# Antibody Fv substitutions against a bacterial acyl carrier protein

Target, acyl carrier protein: MEQKIINILSEIKEDETLKNSLSSDSKIIDKVGLDSLQMINFILMVEEAFNIEIDYEEFDFDYLESINSFCNFLKAI

Starting Fv, heavy chain (HC) and light chain (LC): VH: EVQLVESGGGLVQPGGSLRLSCAASGFTLRKYNMHWVRQAPGKGLEWLGEIFPFPGIIDYADSVKGRFTISADTSKNTAYLQMNSLRAEDTAVYYCARLYFSRRILALDYWGQGTLVTVSS VL: DIQMTQSPSSLSASVGDRVTITCRASQDIRNYLAWYQQKPGKAPKLLIYSADSLQSGVPSRFSGSGSGTDFTLTISSLQPEDFATYYCQQARRLPLTFGQGTKVEIK

In silico complex, binder last:
Amino acid sequence: MEQKIINILSEIKEDETLKNSLSSDSKIIDKVGLDSLQMINFILMVEEAFNIEIDYEEFDFDYLESINSFCNFLKAI
Amino acid sequence: EVQLVESGGGLVQPGGSLRLSCAASGFTLRKYNMHWVRQAPGKGLEWLGEIFPFPGIIDYADSVKGRFTISADTSKNTAYLQMNSLRAEDTAVYYCARLYFSRRILALDYWGQGTLVTVSS
Amino acid sequence: DIQMTQSPSSLSASVGDRVTITCRASQDIRNYLAWYQQKPGKAPKLLIYSADSLQSGVPSRFSGSGSGTDFTLTISSLQPEDFATYYCQQARRLPLTFGQGTKVEIK
Repeated sequence: MEQKIINILSEIKEDETLKNSLSSDSKIIDKVGLDSLQMINFILMVEEAFNIEIDYEEFDFDYLESINSFCNFLKAI
Repeated sequence: EVQLVESGGGLVQPGGSLRLSCAASGFTLRKYNMHWVRQAPGKGLEWLGEIFPFPGIIDYADSVKGRFTISADTSKNTAYLQMNSLRAEDTAVYYCARLYFSRRILALDYWGQGTLVTVSS
Repeated sequence: DIQMTQSPSSLSASVGDRVTITCRASQDIRNYLAWYQQKPGKAPKLLIYSADSLQSGVPSRFSGSGSGTDFTLTISSLQPEDFATYYCQQARRLPLTFGQGTKVEIK
């Protein structure tokens, strides 16, 4: 799960070095630095990659504090 | 039904300030990405910036960065565009629009009627 | 910034005609393209999202195609209410950018 998330972030940022520099504890918003459109595209790519539907009304960007915290949110779906 | 209503447009002198409002109904603004777009008379559409009210991500076009401020009051279901240091080239109809996103959808699906801002001596 | 170029800038057509408008992106935008219709004095209205998907309530005579950098809006049989200006818009990256518009006029 975490590696797929890292690969999606690398694709959105167009930065292959993220595959080596990101880990479970990495802060997505602070360390990766997504604008709102990149954030929206991230959510859409995650929904497709895991074949899930993220409830837009229930989503909290605090879930993106770290890769691990986001994976825990996804597992609860 | 989803509705967006802009207000606060009018005539202002160069160097002046104006605050536009975008009142939303039929959805909870807090959870949606809101955009400001303007259209000068007889011209095309120019994106100005956006706000994701929760958790408050905000971005601006370079042409207005430092002069315009986007904000939202989720208790009033309203977004705002504060415009400072206005110039003649800021004369336009100003729209707010909702970016709808879900599986395979990413588009400005609802727009307000627009509010005219005229910057003239 | 990603530049969006529409062609033609304007066209004249008769009711019943097939109309084709093209939009070219300066960079790969995958399918993150929308088409809007704008009538005089009105706000833009979403027609097509994700390059080829029809927005709810939009007549089936409208269709979109393309991916990457080249996109097309087609009106299969032009109706009187279709005389308007049409804009493409990319949503791959900020800033959101629009084509310059295509004015469809009655012949």

The site is largely helical and mixes hydrophobic and acidic side chains. In the starting model, HC F52 and F101 meet target I40, HC K31 and Y32 hydrogen-bond to target Y56, and LC R93 forms a salt bridge with target E14. Numbering runs sequentially along each chain.

All structures and binding effects here are computed predictions, not measurements.

## Variant 1: HC I to D at position 57; LC A to G at 91 and R to H at 93

Predicted effect on affinity: detrimental. No reliable complex emerges, so the new contacts are unknown. HC I57 originally rests against target D35 and S36, LC A91 grazes target L37 and N41, and LC R93 pairs with target E14. Placing an acid near target D35 and weakening the salt bridge could both be costly, but the substitutions cannot be separated. The start remains the running best.

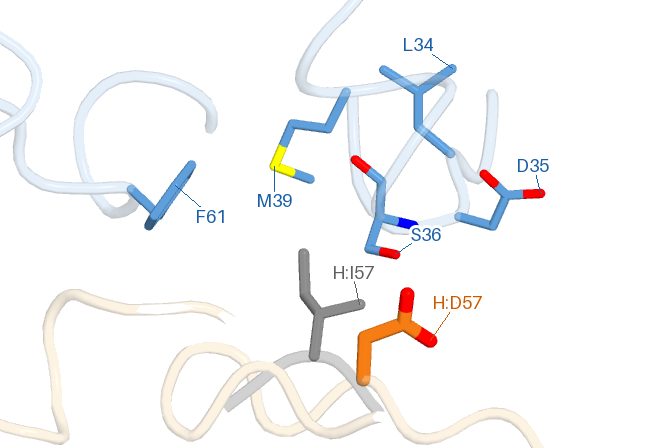
HC I to D at position 57 near target D35 and S36, with the old side chain gray, the new one orange and target residues blue. These views use one predicted model apiece and draw its polar contacts as dashes; the description keeps to bonds found in a majority of the models.

## Variant 2: HC P to F at position 55

Predicted target engagement is comparable to the running best. HC P55 contacts target F61, and the larger phenylalanine also reaches target M39 and L64. The ring suits this nonpolar patch, yet the added contact brings no clear gain, and the variant is not kept.

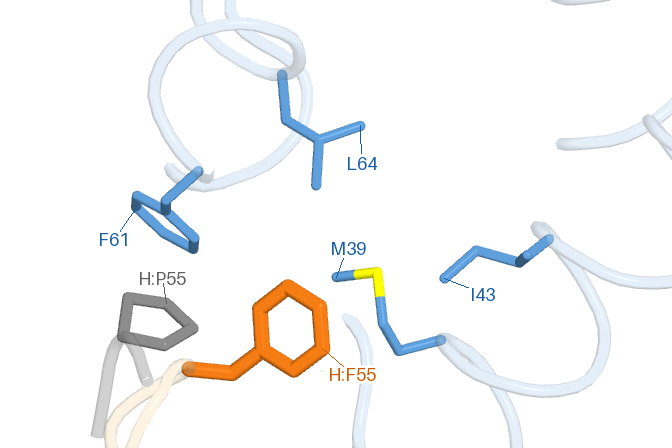
HC P to F at position 55, with target M39, I43, F61 and L64.

## Variant 3: HC F to W at position 52, F to L at 54 and P to F at 55

With these substitutions, the modelled association seems to improve. HC W52 keeps target S36 and I40 while trading F61 for M39. HC L54 gives up the old ring's contact with target D60 and lightly brushes F59 and F61. HC F55 moves from the proline's partner, target F61, to M39, I43, F59 and L64.

HC E50 gains a hydrogen bond to the target S36 backbone, while HC N33 loses target I40 and HC I57 loses target S36. Since HC F55 alone makes little difference, the gain probably needs one or both of the other changes, perhaps to fit the loop more closely to the hydrophobic surface. This becomes the running best.

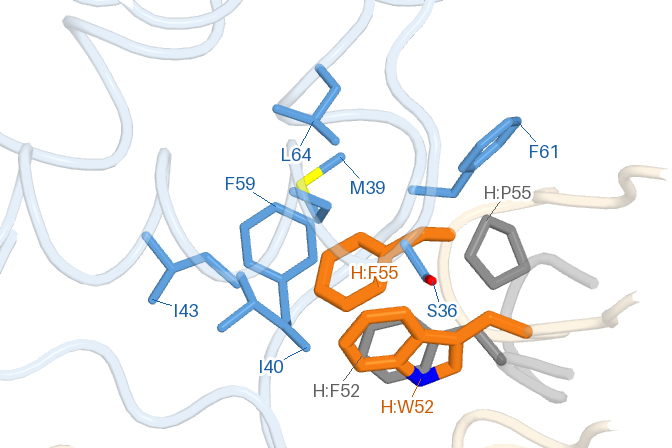
HC F to W at position 52 and P to F at 55, with target S36, M39, I40, I43, F59 and L64.

## Variant 4: HC G to R at position 56

Expected effect on affinity: beneficial. HC G56 only skims target F61, whereas arginine lies against it. A long side chain ending in a flat, cationic group suits an aromatic ring, and positive charge may also help on this acidic target. HC R56 joins the running best.

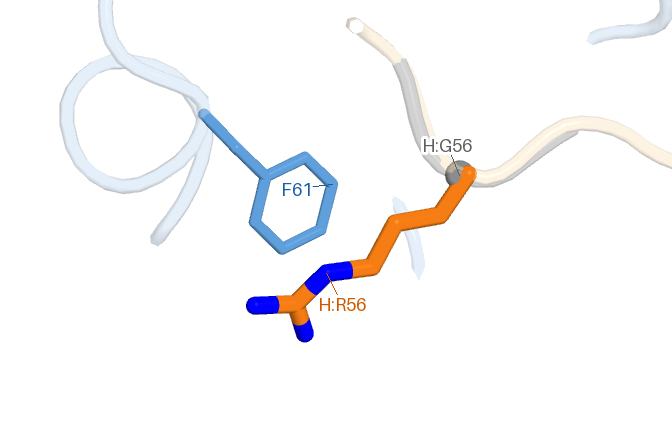
HC G to R at position 56 beside target F61.

## Variant 5: HC I to H at position 57

Computed target engagement is reduced relative to the running best. HC I57 now contacts target D35 and M39, and histidine keeps only D35. The hydrogen bonds from HC N33 to target S36 and from HC E50 to its backbone disappear, as does the salt bridge from HC K31 to target E57.

New contacts from HC F101 to target I43 and LC Y32 to target N41 do not compensate. A branched aliphatic side chain probably fits beside the methionine better than a polar ring. HC I57 stays.

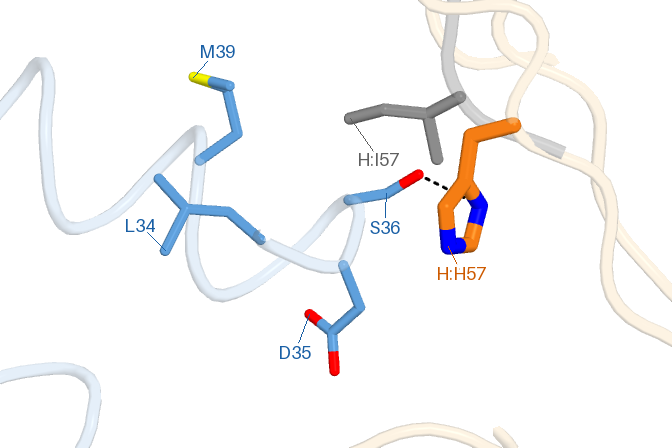
HC I to H at position 57, with target D35, S36 and M39.

## Variant 6: HC W to N at position 52 and F to I at 55; LC R to G at 93

Here the predicted association deteriorates sharply, and no dependable binding arrangement is found. The variant removes both HC rings bordering target M39, along with the LC charge that pairs with target E14. Losing hydrophobic bulk and a salt bridge together plausibly explains the drop, though their shares are unknown. None is kept.

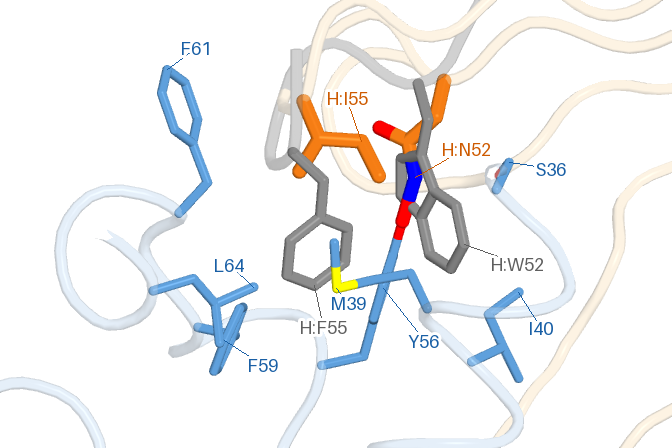
HC F to I at position 55 and W to N at 52, with target S36, M39, I40, F59 and L64.

## Variant 7: LC L to E at position 94

Predicted effect on affinity: detrimental. LC L94 sits against target D35 and L37. Glutamate retains both and hydrogen-bonds to target S36, but brings its negative charge close to D35. That repulsion likely outweighs the new bond and added nonpolar contacts from HC F101 and LC L96. HC K31 also swaps its salt bridge with target E57 for a backbone hydrogen bond. LC L94 stays.

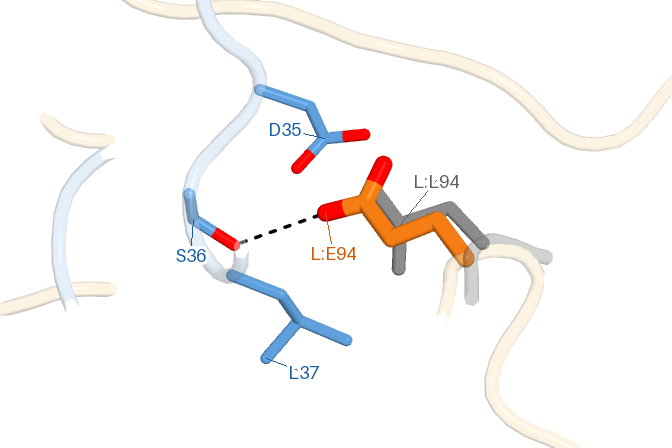
LC L to E at position 94, with target D35, S36 and L37.

## Variant 8: HC F to I at position 55; LC R to L at 93

Modelled target engagement falls below the running best. HC I55 retains target M39, F59 and L64 but no longer reaches I43. LC L93 cannot form the salt bridge with target E14 and only grazes L37. Either loss could be responsible, and a regained contact between HC I57 and target S36 does not offset them. Neither substitution is kept.

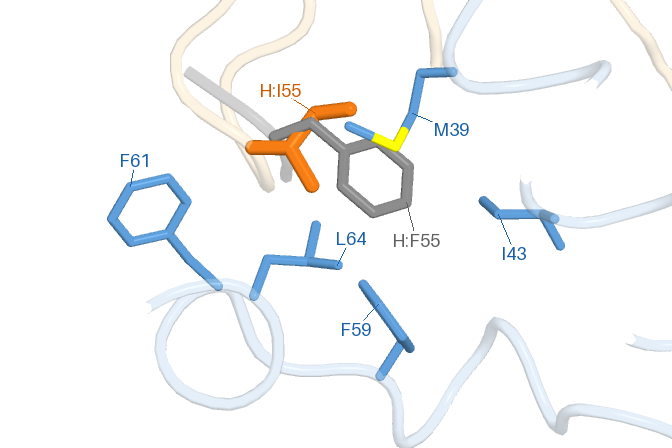
HC F to I at position 55, with target M39, I43, F59 and L64.

## Variant 9: HC R to N at position 56 and L to E at 106

With this pair, the computed association seems to weaken. HC N56 still meets target F61 but lacks arginine's length and charge. HC L106 contacts target L37, while its replacement lies against I40, putting a carboxylate on a hydrophobic surface. Both changes make the binder more negative, which may be unfavorable on an acidic target. The running best is unchanged.

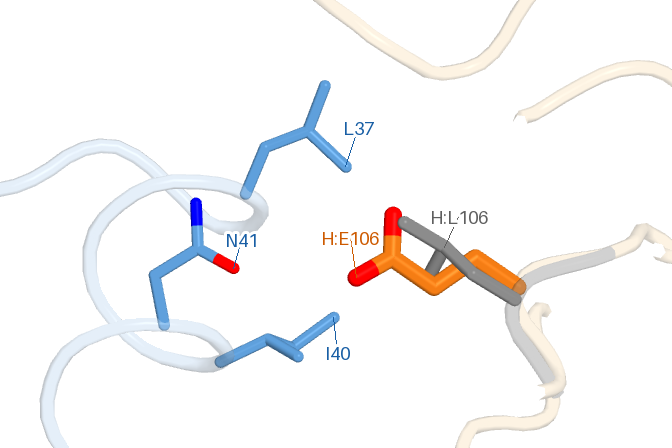
HC L to E at position 106, with target L37, I40 and N41.

## Variant 10: HC R to S at position 30 and R to S at 103; LC A to V at 91

Effect on affinity: none expected. HC R30 only brushes target F59, and serine makes no lasting contact. HC R103 skirts target L44, E47, E48 and I52, while serine skirts just L44. LC position 91 stays marginally in touch with target L37.

HC F101 gains target I43, but HC K31 loses its salt bridge and HC E50 loses part of its hold on target S36. The substituted positions appear peripheral, although opposing effects could cancel. The variant is not carried forward.

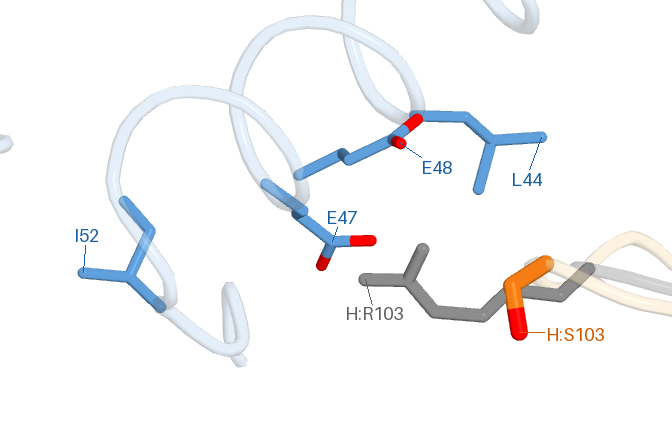
HC R to S at position 103, with target L44, E47, E48 and I52.

## Variant 11: HC E to M at position 50, W to R at 52 and I to W at 57

Predicted target engagement is greatly reduced, with no trustworthy model of the complex. Methionine cannot reproduce the hydrogen bonds from HC E50 to target S36. Arginine puts charge where HC W52 covers target M39 and I40, and tryptophan may crowd the space HC I57 occupies beside target D35. Any of these could contribute, and none is kept.

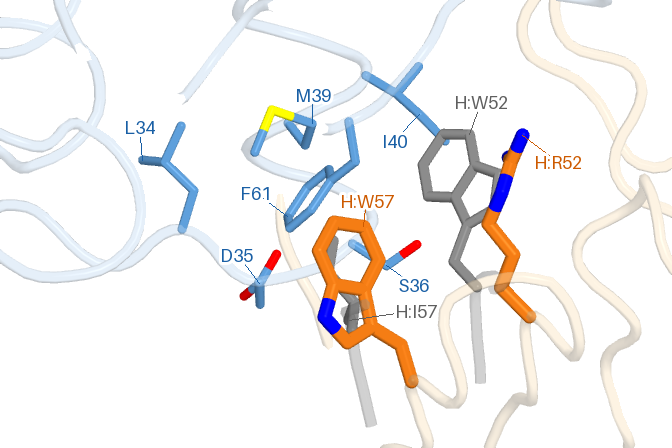
HC I to W at position 57 and W to R at 52, with target D35, S36, M39 and I40.

## Variant 12: HC L to E at position 99

The modelled association seems to deteriorate. HC L99 lightly touches target L37 and I40, and glutamate does the same while also approaching S36. Elsewhere, HC F55 loses target I43, HC E50 and K31 sit less closely against target S36 and E57, and HC I57 gains target S36. A charge partly shielded from water beside hydrophobic residues may be costly even with little direct contact. HC L99 stays.

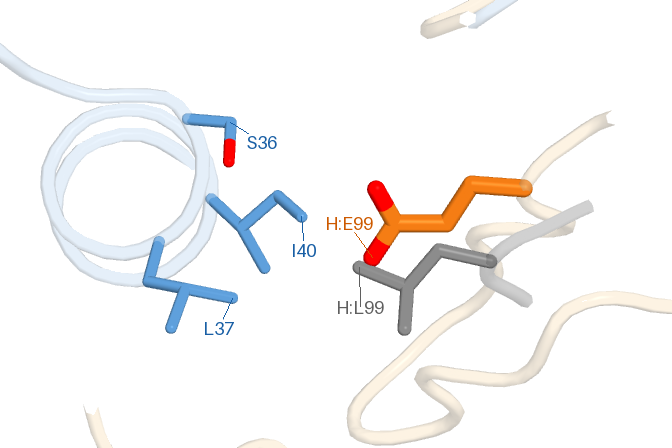
HC L to E at position 99, with target S36, L37 and I40.

## Variant 13: HC K to I at position 31; LC A to V at 91

Predicted effect on affinity: beneficial. HC K31 forms a salt bridge with target E57. Isoleucine gives that up but rests against both target Y56 and E57. LC V91, like alanine, only grazes target L37. HC F101 gains target I43, while HC L106 loosens from target L37.

Nonpolar contact with the tyrosine may be worth more than a salt bridge at the edge of the site, but neither substitution is tested alone. Both enter the running best.

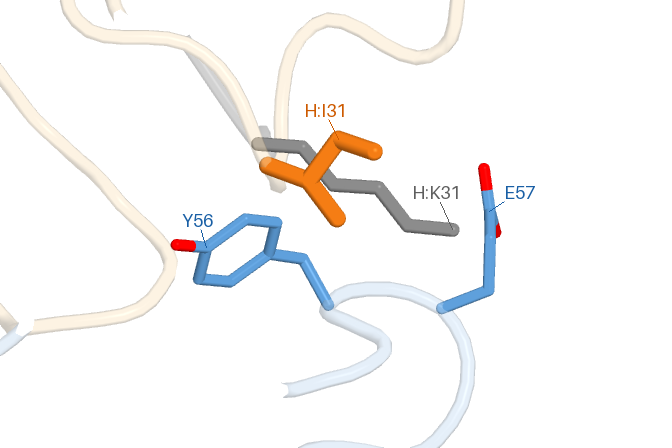
HC K to I at position 31, with target Y56 and E57.

## Variant 14: HC R to Y at position 30 and W to L at 52

Computed target engagement drops far below the running best. HC Y30 loses the arginine's faint contacts with target Y56, E57 and F59. HC L52 keeps target S36 and I40 but loses M39.

HC N33 exchanges its hydrogen bond to target S36 for contact with I40, HC E50 loses its bond to the S36 backbone, and HC I31 loses target E57. The tryptophan's bulk may support the polar network around it, though position 30 could also matter. Neither change is kept.

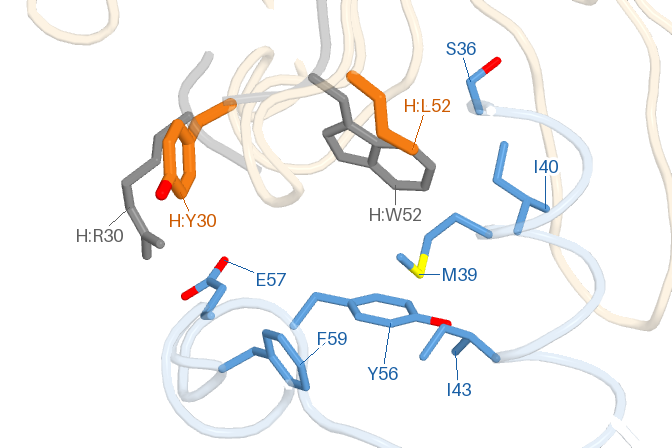
HC W to L at position 52 and R to Y at 30, with target S36, M39, I40, Y56, E57 and F59.

## Variant 15: HC T to S at position 28, R to I at 56 and L to S at 106

With these substitutions, the predicted association deteriorates markedly. HC S28 loses a faint contact with target E57. HC I56 still meets target F61, without arginine's charge. HC S106 grazes only target I40, where leucine also grazes L37. The bonds from HC N33 to target S36 and from HC E50 to its backbone disappear again. The small changes at the substituted sites do not explain so large a drop, and the variant is not kept.

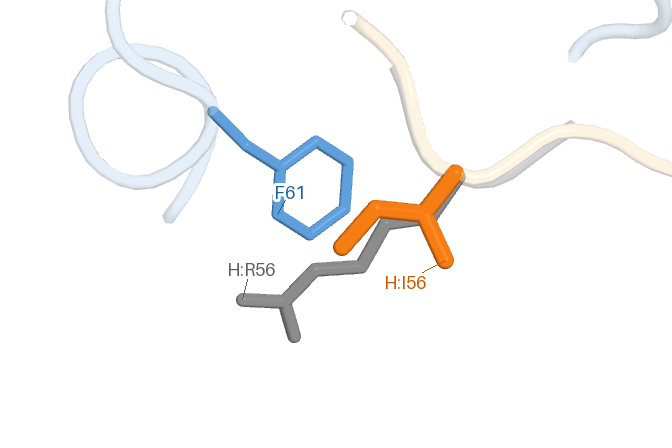
HC R to I at position 56 beside target F61.

## The overall best design

Variant 13 is the overall best, with a confidently modelled interface and far better predicted binding than the start. It carries HC I31, W52, L54, F55 and R56, plus LC V91.

Final sequence: VH: EVQLVESGGGLVQPGGSLRLSCAASGFTLRIYNMHWVRQAPGKGLEWLGEIWPLFRIIDYADSVKGRFTISADTSKNTAYLQMNSLRAEDTAVYYCARLYFSRRILALDYWGQGTLVTVSS VL: DIQMTQSPSSLSASVGDRVTITCRASQDIRNYLAWYQQKPGKAPKLLIYSADSLQSGVPSRFSGSGSGTDFTLTISSLQPEDFATYYCQQVRRLPLTFGQGTKVEIK

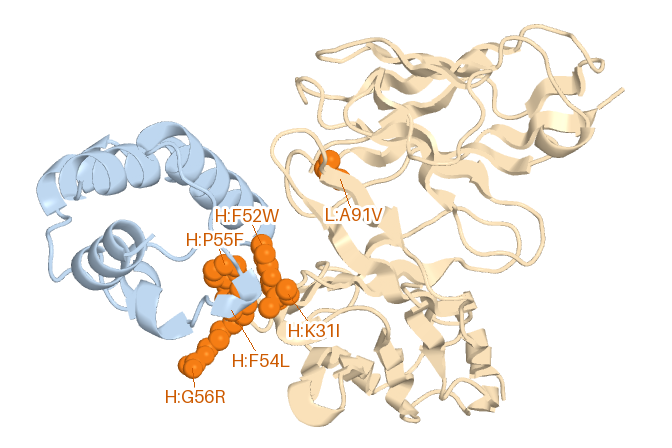
The whole final complex, with the target pale blue, the binder pale orange and side chains that differ from the start as orange spheres.

## What this target wants from a binder

The predictions favor broad nonpolar coverage of target M39, I40, I43, L44, Y56, F59 and L64. Aromatic HC W52, F55 and F101 supply most of it, with aliphatic side chains at HC 31, 54 and 57. Arginine at HC 56 suits target F61, and leucine at LC 94 suits target L37. They also favor keeping the hydrogen bonds from HC N33 and E50 to target S36, and the salt bridge from LC R93 to target E14, although these residues are never changed alone.

The predictions disfavor acids near target D35 or the L37 and I40 surface, and histidine at HC 57. Combinations that replace HC W52 or R56 also fare poorly. Additional contacts appear useful only when the charges and side-chain shapes around them fit.